# Side-chain changes in a minibinder against bacterial purine-nucleoside phosphorylase

Target, bacterial purine-nucleoside phosphorylase: MKVISACLIGCECRYDQKSCLDQELEQLLREGKAIPVCPEQLGGLPTPRPPAEIIGGTGEDVLDGKARIIDDTGRDVTEEFLMGANQALKLAKTVGATSAILKENSPSCGSSFVYDGSFSGKKVPGVGLTAALFRRNGIEVTSEAKTSNE

Starting minibinder, 92 residues: LIEKYKKFFKRLEEKLEKKRTYKEYEDFLNELFKVVEKIPLSPELKIYARYLLFFIKSAIDEKIPLKVVKGAFQNTLQTIKMTLLFQIKANQ

Predicted complex (target, then binder):
């Protein structure tokens, strides 16, 4: 059983209400081997919503209280992101998932890169909030681009 | 058939948007348990769908904030819808 970002199987749950269909992950869902989550939606954020970036670090820094998540209107959405990440972790533990495939570059789901908080499209190495929480809890996290790596 | 279920799930989503209290969410959850039994998911996927509904039940019982409970319903409805639509498409 794997946790996957819901937009990767065609759920329209991204901040812009679009999806990123991935046919290989769709197969996992049909076989009952994947459980989709959208941590931002699970945290009670609306769809659509303003895009958000991590300010002051990466997802690990948010977990440590050293960084915040701010949307492009200036609203602090850190608490919603934290609630959603914890709900996603609880669901992962409930189903016994030991791995996750999360959407790259997302402030919640990014496994290798996140945007740098300037709202300019610049990326830095780092993990999103949910990805960081999952790794701290022994859940292996990869992206849609790295599903073939063990 | 695909259009029938798209409209069906859209109506469920509209009902969800009108819920405001833990009791209303609990009643809606009970409705969704019945929906899962009636839709033409495979037995394996029905077990999976019930798992998602039990996750919501736990959130309600723990009195998790209502906007987070609503988010769990949204995640679950979209998941069940997409799973059913994929199954129907694969059988065509």
């Amino acid at each position: 059983m794997k946790v996957i970002s819901a937009c990767l199987i065609g759920c329209e749950c991204r901040y812009d209400q679009k999806s990123c269909l991935d046919q290989e992950l769709e197969q996992l869902l049909r076989e009952g081997k994947a459980i989709p989550v959208c941590p931002e939606q699970l945290g009670g954020l609306p769809t659509p919503r303003p895009p958000a970036e991590i300010i002051g670090g990466t997802g690990e820094d948010v977990l440590d209280g050293k960084a915040r998540i701010i949307d492009d209107t200036g609203r602090d959405v850190t608490e919603e992101f934290l609630m959603g990440a914890n709900q996603a972790l609880k669901l992962a533990k409930t189903v016994g998932a030991t791995s996750a495939i999360l959407k790259e570059n997302s402030p919640s789901c990014g496994s290798s890169f996140v945007y740098d908080g300037s709202f300019s499209g610049k990326k830095v190495p780092g993990v999103g909030l949910t990805a960081a929480l999952f790794r701290r809890n022994g859940i292996e996290v990869t992206s849609e681009a790295k599903t073939s790596n063990e | 058939l695909i259009e029938k279920y798209k409209k069906f799930f859209k109506r469920l989503e509209e009902k969800l948007e009108k819920k405001r209290t833990y009791k209303e969410y609990e009643d809606f959850l009970n409705e969704l348990f019945k929906v899962v039994e009636k839709i033409p998911l495979s037995p394996e996927l029905k077990i999976y769908a019930r798992y998602l509904l039990f996750f919501i039940k736990s959130a309600i019982d723990e009195k998790i904030p209502l906007k987070v409970v609503k988010g769990a319903f949204q995640n679950t409805l979209q998941t069940i819808k997409m799973t059913l639509l994929f199954q129907i498409k694969a059988n065509q």

The site included the target's strand from Ala34 to Val37 and helical patches around Leu29, Leu42 and Leu91. The binder met it with helices 3 and 4. All structures and binding effects were computed from modelled interfaces, not measured.

Each candidate was made from the reference, the best design so far, and its changes were carried forward only if it ranked higher.

## Along helices 3 and 4

The first candidate carried Tyr51→Lys in helix 3, where tyrosine had rested against the target's Val95. It ranked far higher and became the reference. Lysine only grazed the target's Thr94, so the contacts did not explain the gain, though a flexible, charged side chain may suit a partly exposed position.

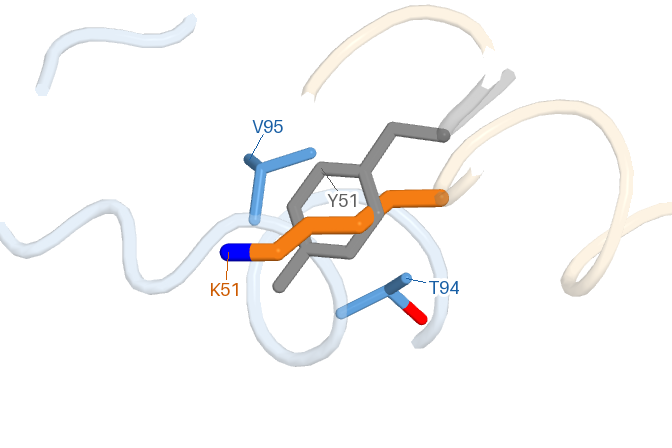
Tyr51→Lys beside Thr94 and Val95, with the old side chain gray, the new one orange and target residues blue. Here and below, any dashes link polar atoms that lie close in one sampled model; the text goes by what most predictions agree on, which may be fewer bonds.

Gly71→Ala + Phe86→Tyr altered helix 4, where glycine skimmed the target's Gln41 and Leu42, and phenylalanine lay against its Ile9, Glu26, Leu29 and Arg30. The predicted loss was large. Alanine pressed on Leu42, tyrosine lost Ile9, and the binder's Gln74 and Asn75 lost contacts, perhaps because the added methyl crowded the helix.

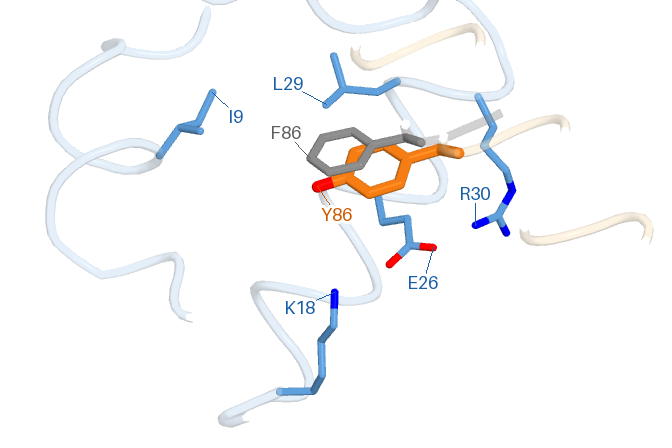
Phe86→Tyr with the target's Ile9, Glu26, Leu29 and Arg30.

Phe55→Asp replaced a helix 3 ring that covered the target's Gln87, Lys90 and Leu91. This candidate was predicted to bind far more weakly. Aspartate hydrogen-bonded to the target's Thr94, probably a poor trade for broad nonpolar packing.

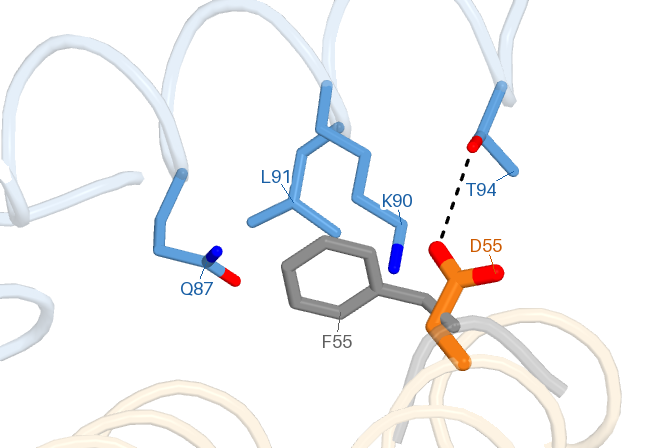
Phe55→Asp with the target's Gln87, Lys90, Leu91 and Thr94.

Glu62→Gln + Thr79→Ser changed a helix 3 salt bridge to the target's Lys90 and a helix 4 contact with its Pro36. The pair ranked lower. Serine added a hydrogen bond to the Pro36 backbone, but neutral glutamine only brushed Lys90. The missing charge pair may have outweighed the new bond.

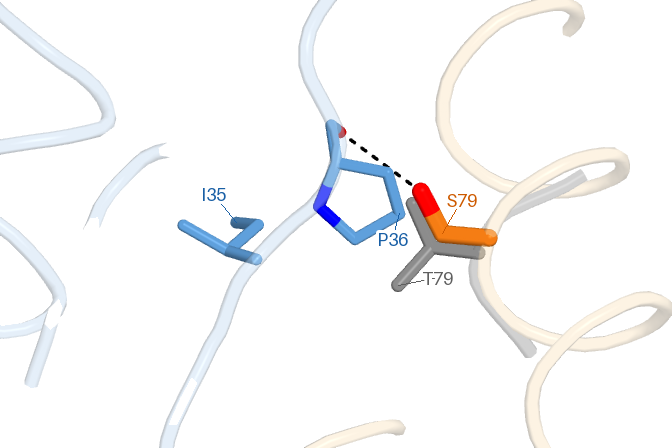
Thr79→Ser beside the target's Ile35 and Pro36.

In Arg20→Lys + Gly71→Ala, the loop arginine had no lasting target contact, while glycine lightly touched the target's Gln41 and Leu42. The result was far inferior by the score. Lysine stayed unengaged and alanine again met Leu42. The binder's Lys67, Gln74 and Asn75 lost their respective links to the target's Glu80, Gln41 and Cys38, making alanine the likelier cause.

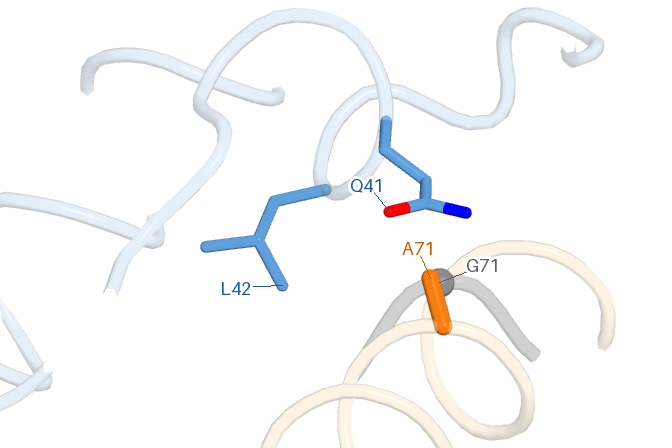
Gly71→Ala beside the target's Gln41 and Leu42.

## Around the target's Lys90 helix and the rim

Ile64→Glu changed a loop residue that just reached the target's Gln87. Predicted binding was about the same, so isoleucine stayed. Glutamate hydrogen-bonded to Gln87 and formed a salt bridge with the target's Lys90. Exposed polar pairs compete with water, which may explain why these added so little.

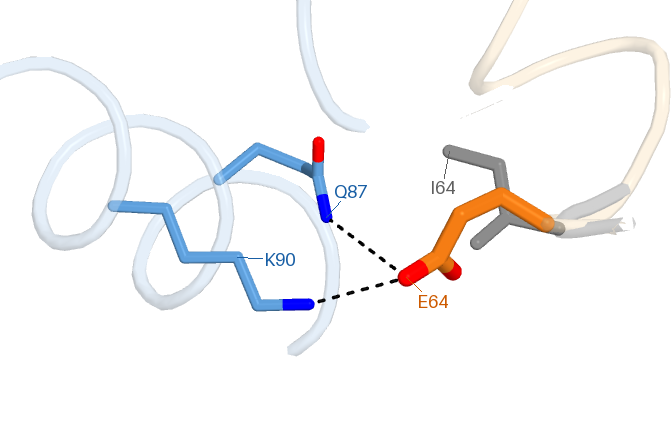
Ile64→Glu with the target's Gln87 and Lys90.

Phe55→Glu again replaced the ring lying over the target's Gln87, Lys90 and Leu91. It ranked lower. Glutamate kept Leu91 and both packed against and hydrogen-bonded to the target's Thr94. Its extra methylene may have preserved some packing that aspartate could not.

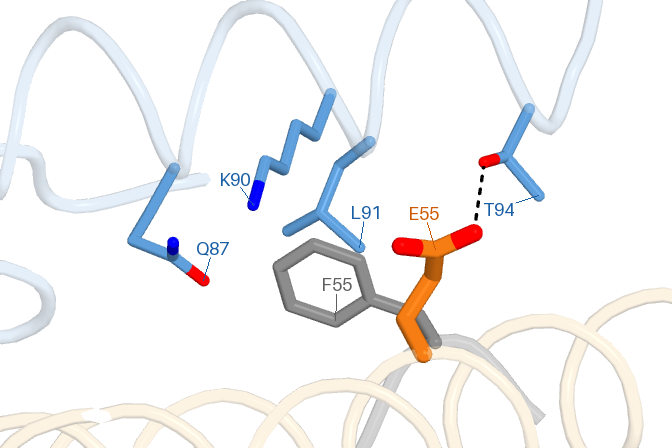
Phe55→Glu with the target's Gln87, Lys90, Leu91 and Thr94.

Phe55→Trp + Lys89→Trp enlarged that same ring and replaced a helix 4 lysine that paired with the target's Glu26 while sitting near its Lys18. A large predicted loss followed. The binder's Trp55 additionally reached the target's Leu42, but Trp89 found no steady partner. Either excess bulk or the lost salt bridge could have been responsible.

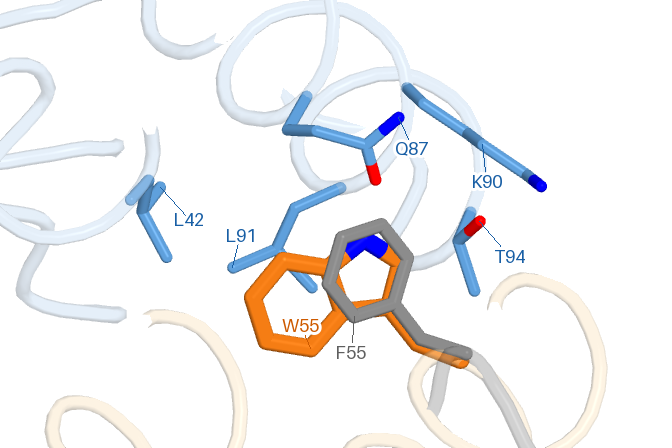
Phe55→Trp with the target's Leu42, Gln87, Lys90 and Leu91.

Lys6→Tyr + Ile64→Ser involved helix 1 and loop residues that grazed the target's Glu12 and Gln87, respectively. The candidate ranked about level with the reference and was not kept. Neither new residue held a contact, suggesting that these rim positions contributed little.

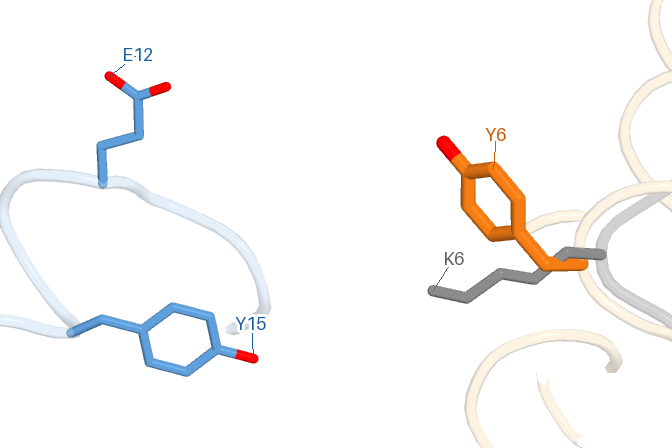
Lys6→Tyr near the target's Glu12 and Tyr15.

## Helix 3 and its neighbours

Tyr48→Arg + Gly71→Ala replaced a helix 3 tyrosine touching the target's Met1 and the glycine by its Gln41 and Leu42. The design ranked far lower. Arginine hydrogen-bonded to the target's backbone at Gly32 and Ala34, yet alanine met Leu42 and the binder's Leu52, Gln74 and Asn75 lost contacts. Crowding by alanine was again plausible, although arginine may have contributed.

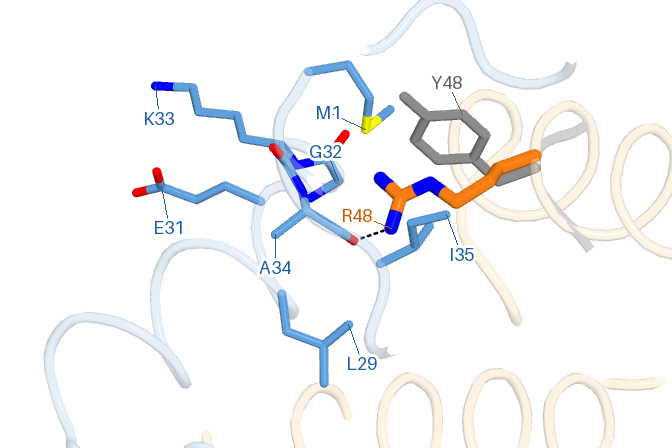
Tyr48→Arg with the target's Met1, Gly32, Ala34 and Ile35.

Lys51→Leu exchanged the lysine that skimmed the target's Thr94. Binding was predicted to be weaker. Leucine made no lasting target contact, so it probably added nonpolar surface with nothing to bury it against.

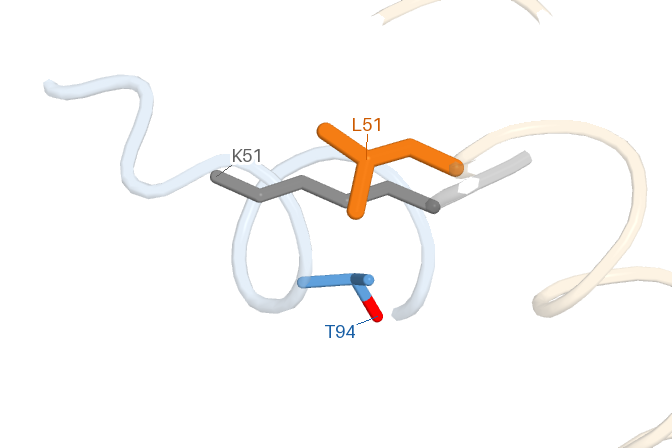
Lys51→Leu near the target's Thr94.

Lys51→Tyr + Pro65→Val replaced the same lysine and a loop proline in faint contact with the target's Met83. This candidate was far inferior by the score. Tyrosine scarcely reached the target's Val95, and valine had no steady partner. The outcome agreed with the earlier preference for lysine, though losing proline's rigidity may also have mattered.

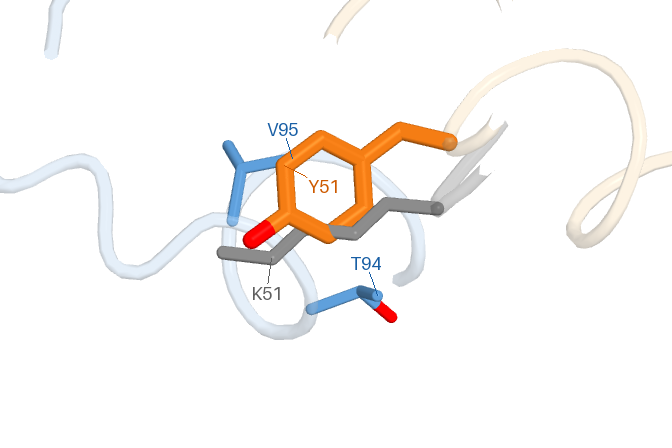
Lys51→Tyr near the target's Thr94 and Val95.

## The target's Leu29 patch

Phe86→Leu shrank the side chain resting on the target's Ile9, Glu26, Leu29 and Arg30. The ranking hardly moved, and phenylalanine was retained. Leucine kept all those partners except Ile9, suggesting that nonpolar bulk mattered more here than aromaticity.

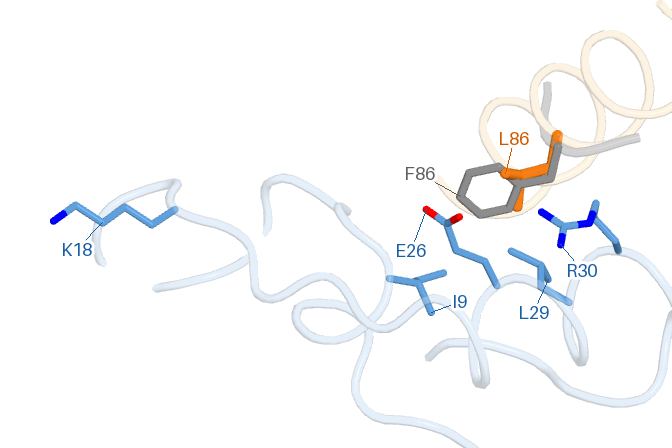
Phe86→Leu with the target's Ile9, Glu26, Leu29 and Arg30.

Phe55→Trp + Phe86→His changed the rings covering the target's Leu91 and Leu29 patches, respectively. Together they gave a predicted loss. Tryptophan added the target's Leu42 and a hydrogen bond to its Gln87 backbone, while histidine kept only its Glu26. The more polar histidine may have covered its patch poorly, but neither change was tested alone.

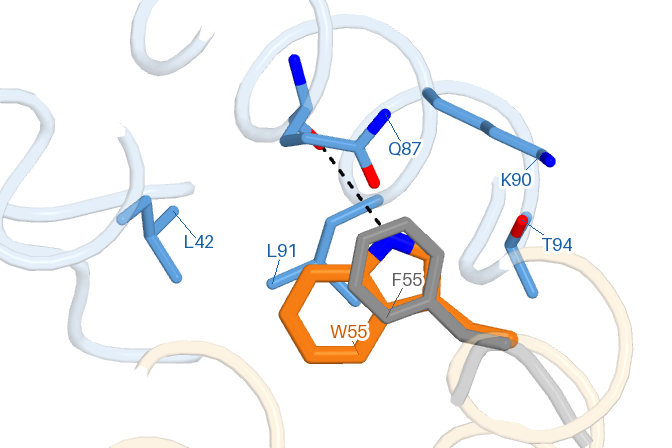
Phe55→Trp among the target's Leu42, Gln87, Lys90 and Leu91.

## Helix 4 and the target's Pro36 strand

Gln78→Phe + Gln87→Thr replaced two glutamines in the binder's helix 4, the first without a steady contact and the second just touching the target's Arg30. The candidate was predicted to bind more tightly and became the reference. Phenylalanine settled against the target's Ala6, Ile9, Gly10, Cys11 and Pro36, while threonine still only brushed Arg30. Covering this largely nonpolar surface was a plausible explanation, although the changes were not separated.

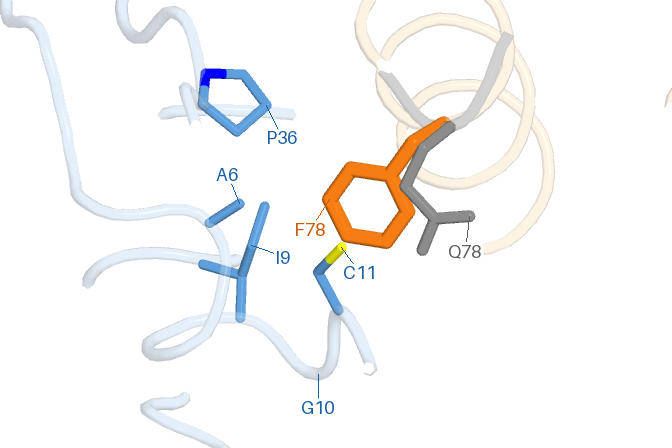
Gln78→Phe with the target's Ala6, Ile9, Gly10, Cys11 and Pro36.

In Thr79→Ala + Met82→Phe, threonine had rested on the target's Pro36, and methionine had grazed its Ile9 and Leu29. The pair ranked higher, and both changes entered the reference. Alanine kept Pro36, phenylalanine lightly touched the target's Glu12 and Leu29, and the binder's Lys89 regained its salt bridge to the target's Glu26. These contacts did not clearly explain the gain, though alanine's preference for helices may have helped.

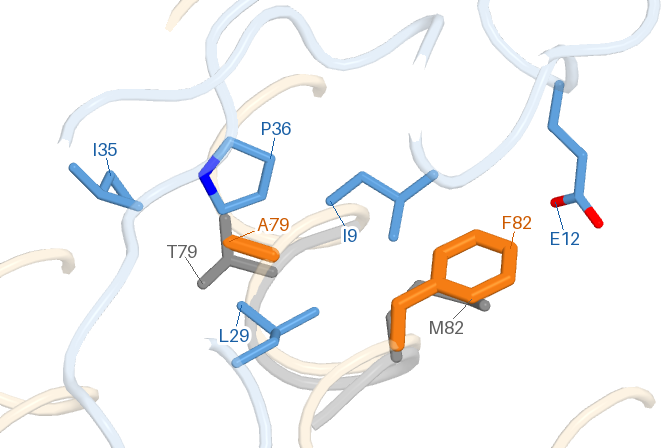
Thr79→Ala + Met82→Phe with the target's Ile9, Glu12, Leu29 and Pro36.

Gly71→Ala + Asn75→Leu changed the glycine near the target's Gln41 and Leu42, and an asparagine that touched Leu42 and hydrogen-bonded to the target's backbone at Pro36 and Cys38. Predicted binding was far weaker. Alanine met Gln41, and leucine lay against the target's Pro36, Val37 and Leu42. Leucine's side chain cannot form hydrogen bonds, so unsatisfied backbone groups may have compounded crowding by alanine.

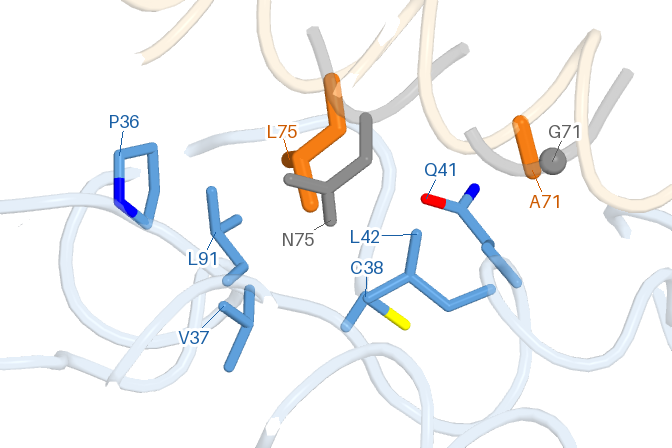
Gly71→Ala + Asn75→Leu with the target's Pro36, Val37, Cys38, Gln41 and Leu42.

## The whole interface

The best design carried Tyr51→Lys + Gln78→Phe + Thr79→Ala + Met82→Phe + Gln87→Thr. It ranked far higher than the start, and its interface was predicted with confidence.

Final minibinder: LIEKYKKFFKRLEEKLEKKRTYKEYEDFLNELFKVVEKIPLSPELKIYARKLLFFIKSAIDEKIPLKVVKGAFQNTLFAIKFTLLFTIKANQ

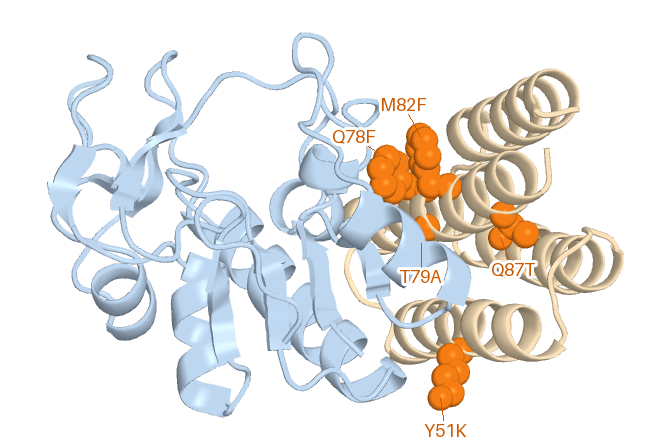
The final complex, with the target pale blue, the binder pale orange and side chains that differ from the start as orange spheres.

The predictions favored nonpolar binder side chains on three target patches: Phe55 against Leu42 and Leu91, Phe78 against Ala6, Ile9 and Pro36, and phenylalanine or leucine at position 86 against Leu29 and Arg30. The best design also kept the binder's Asn75 bonded to the target's backbone, and its Glu62, Lys67 and Lys89 paired with the target's Lys90, Glu80 and Glu26, respectively.

Elsewhere on the binder, the predictions preferred lysine to tyrosine or leucine at position 51, favored Ala79 and Phe82 as a pair, and tolerated polar residues at position 64. They argued against acids at position 55, even with a new hydrogen bond. Less certainly, because these changes never came alone, they disfavored tryptophan at position 55 and the removal of Asn75 or the salt bridges. With the same caveat, they favored leaving glycine at position 71, close to the target's Gln41 and Leu42, since every candidate with alanine there ranked far lower.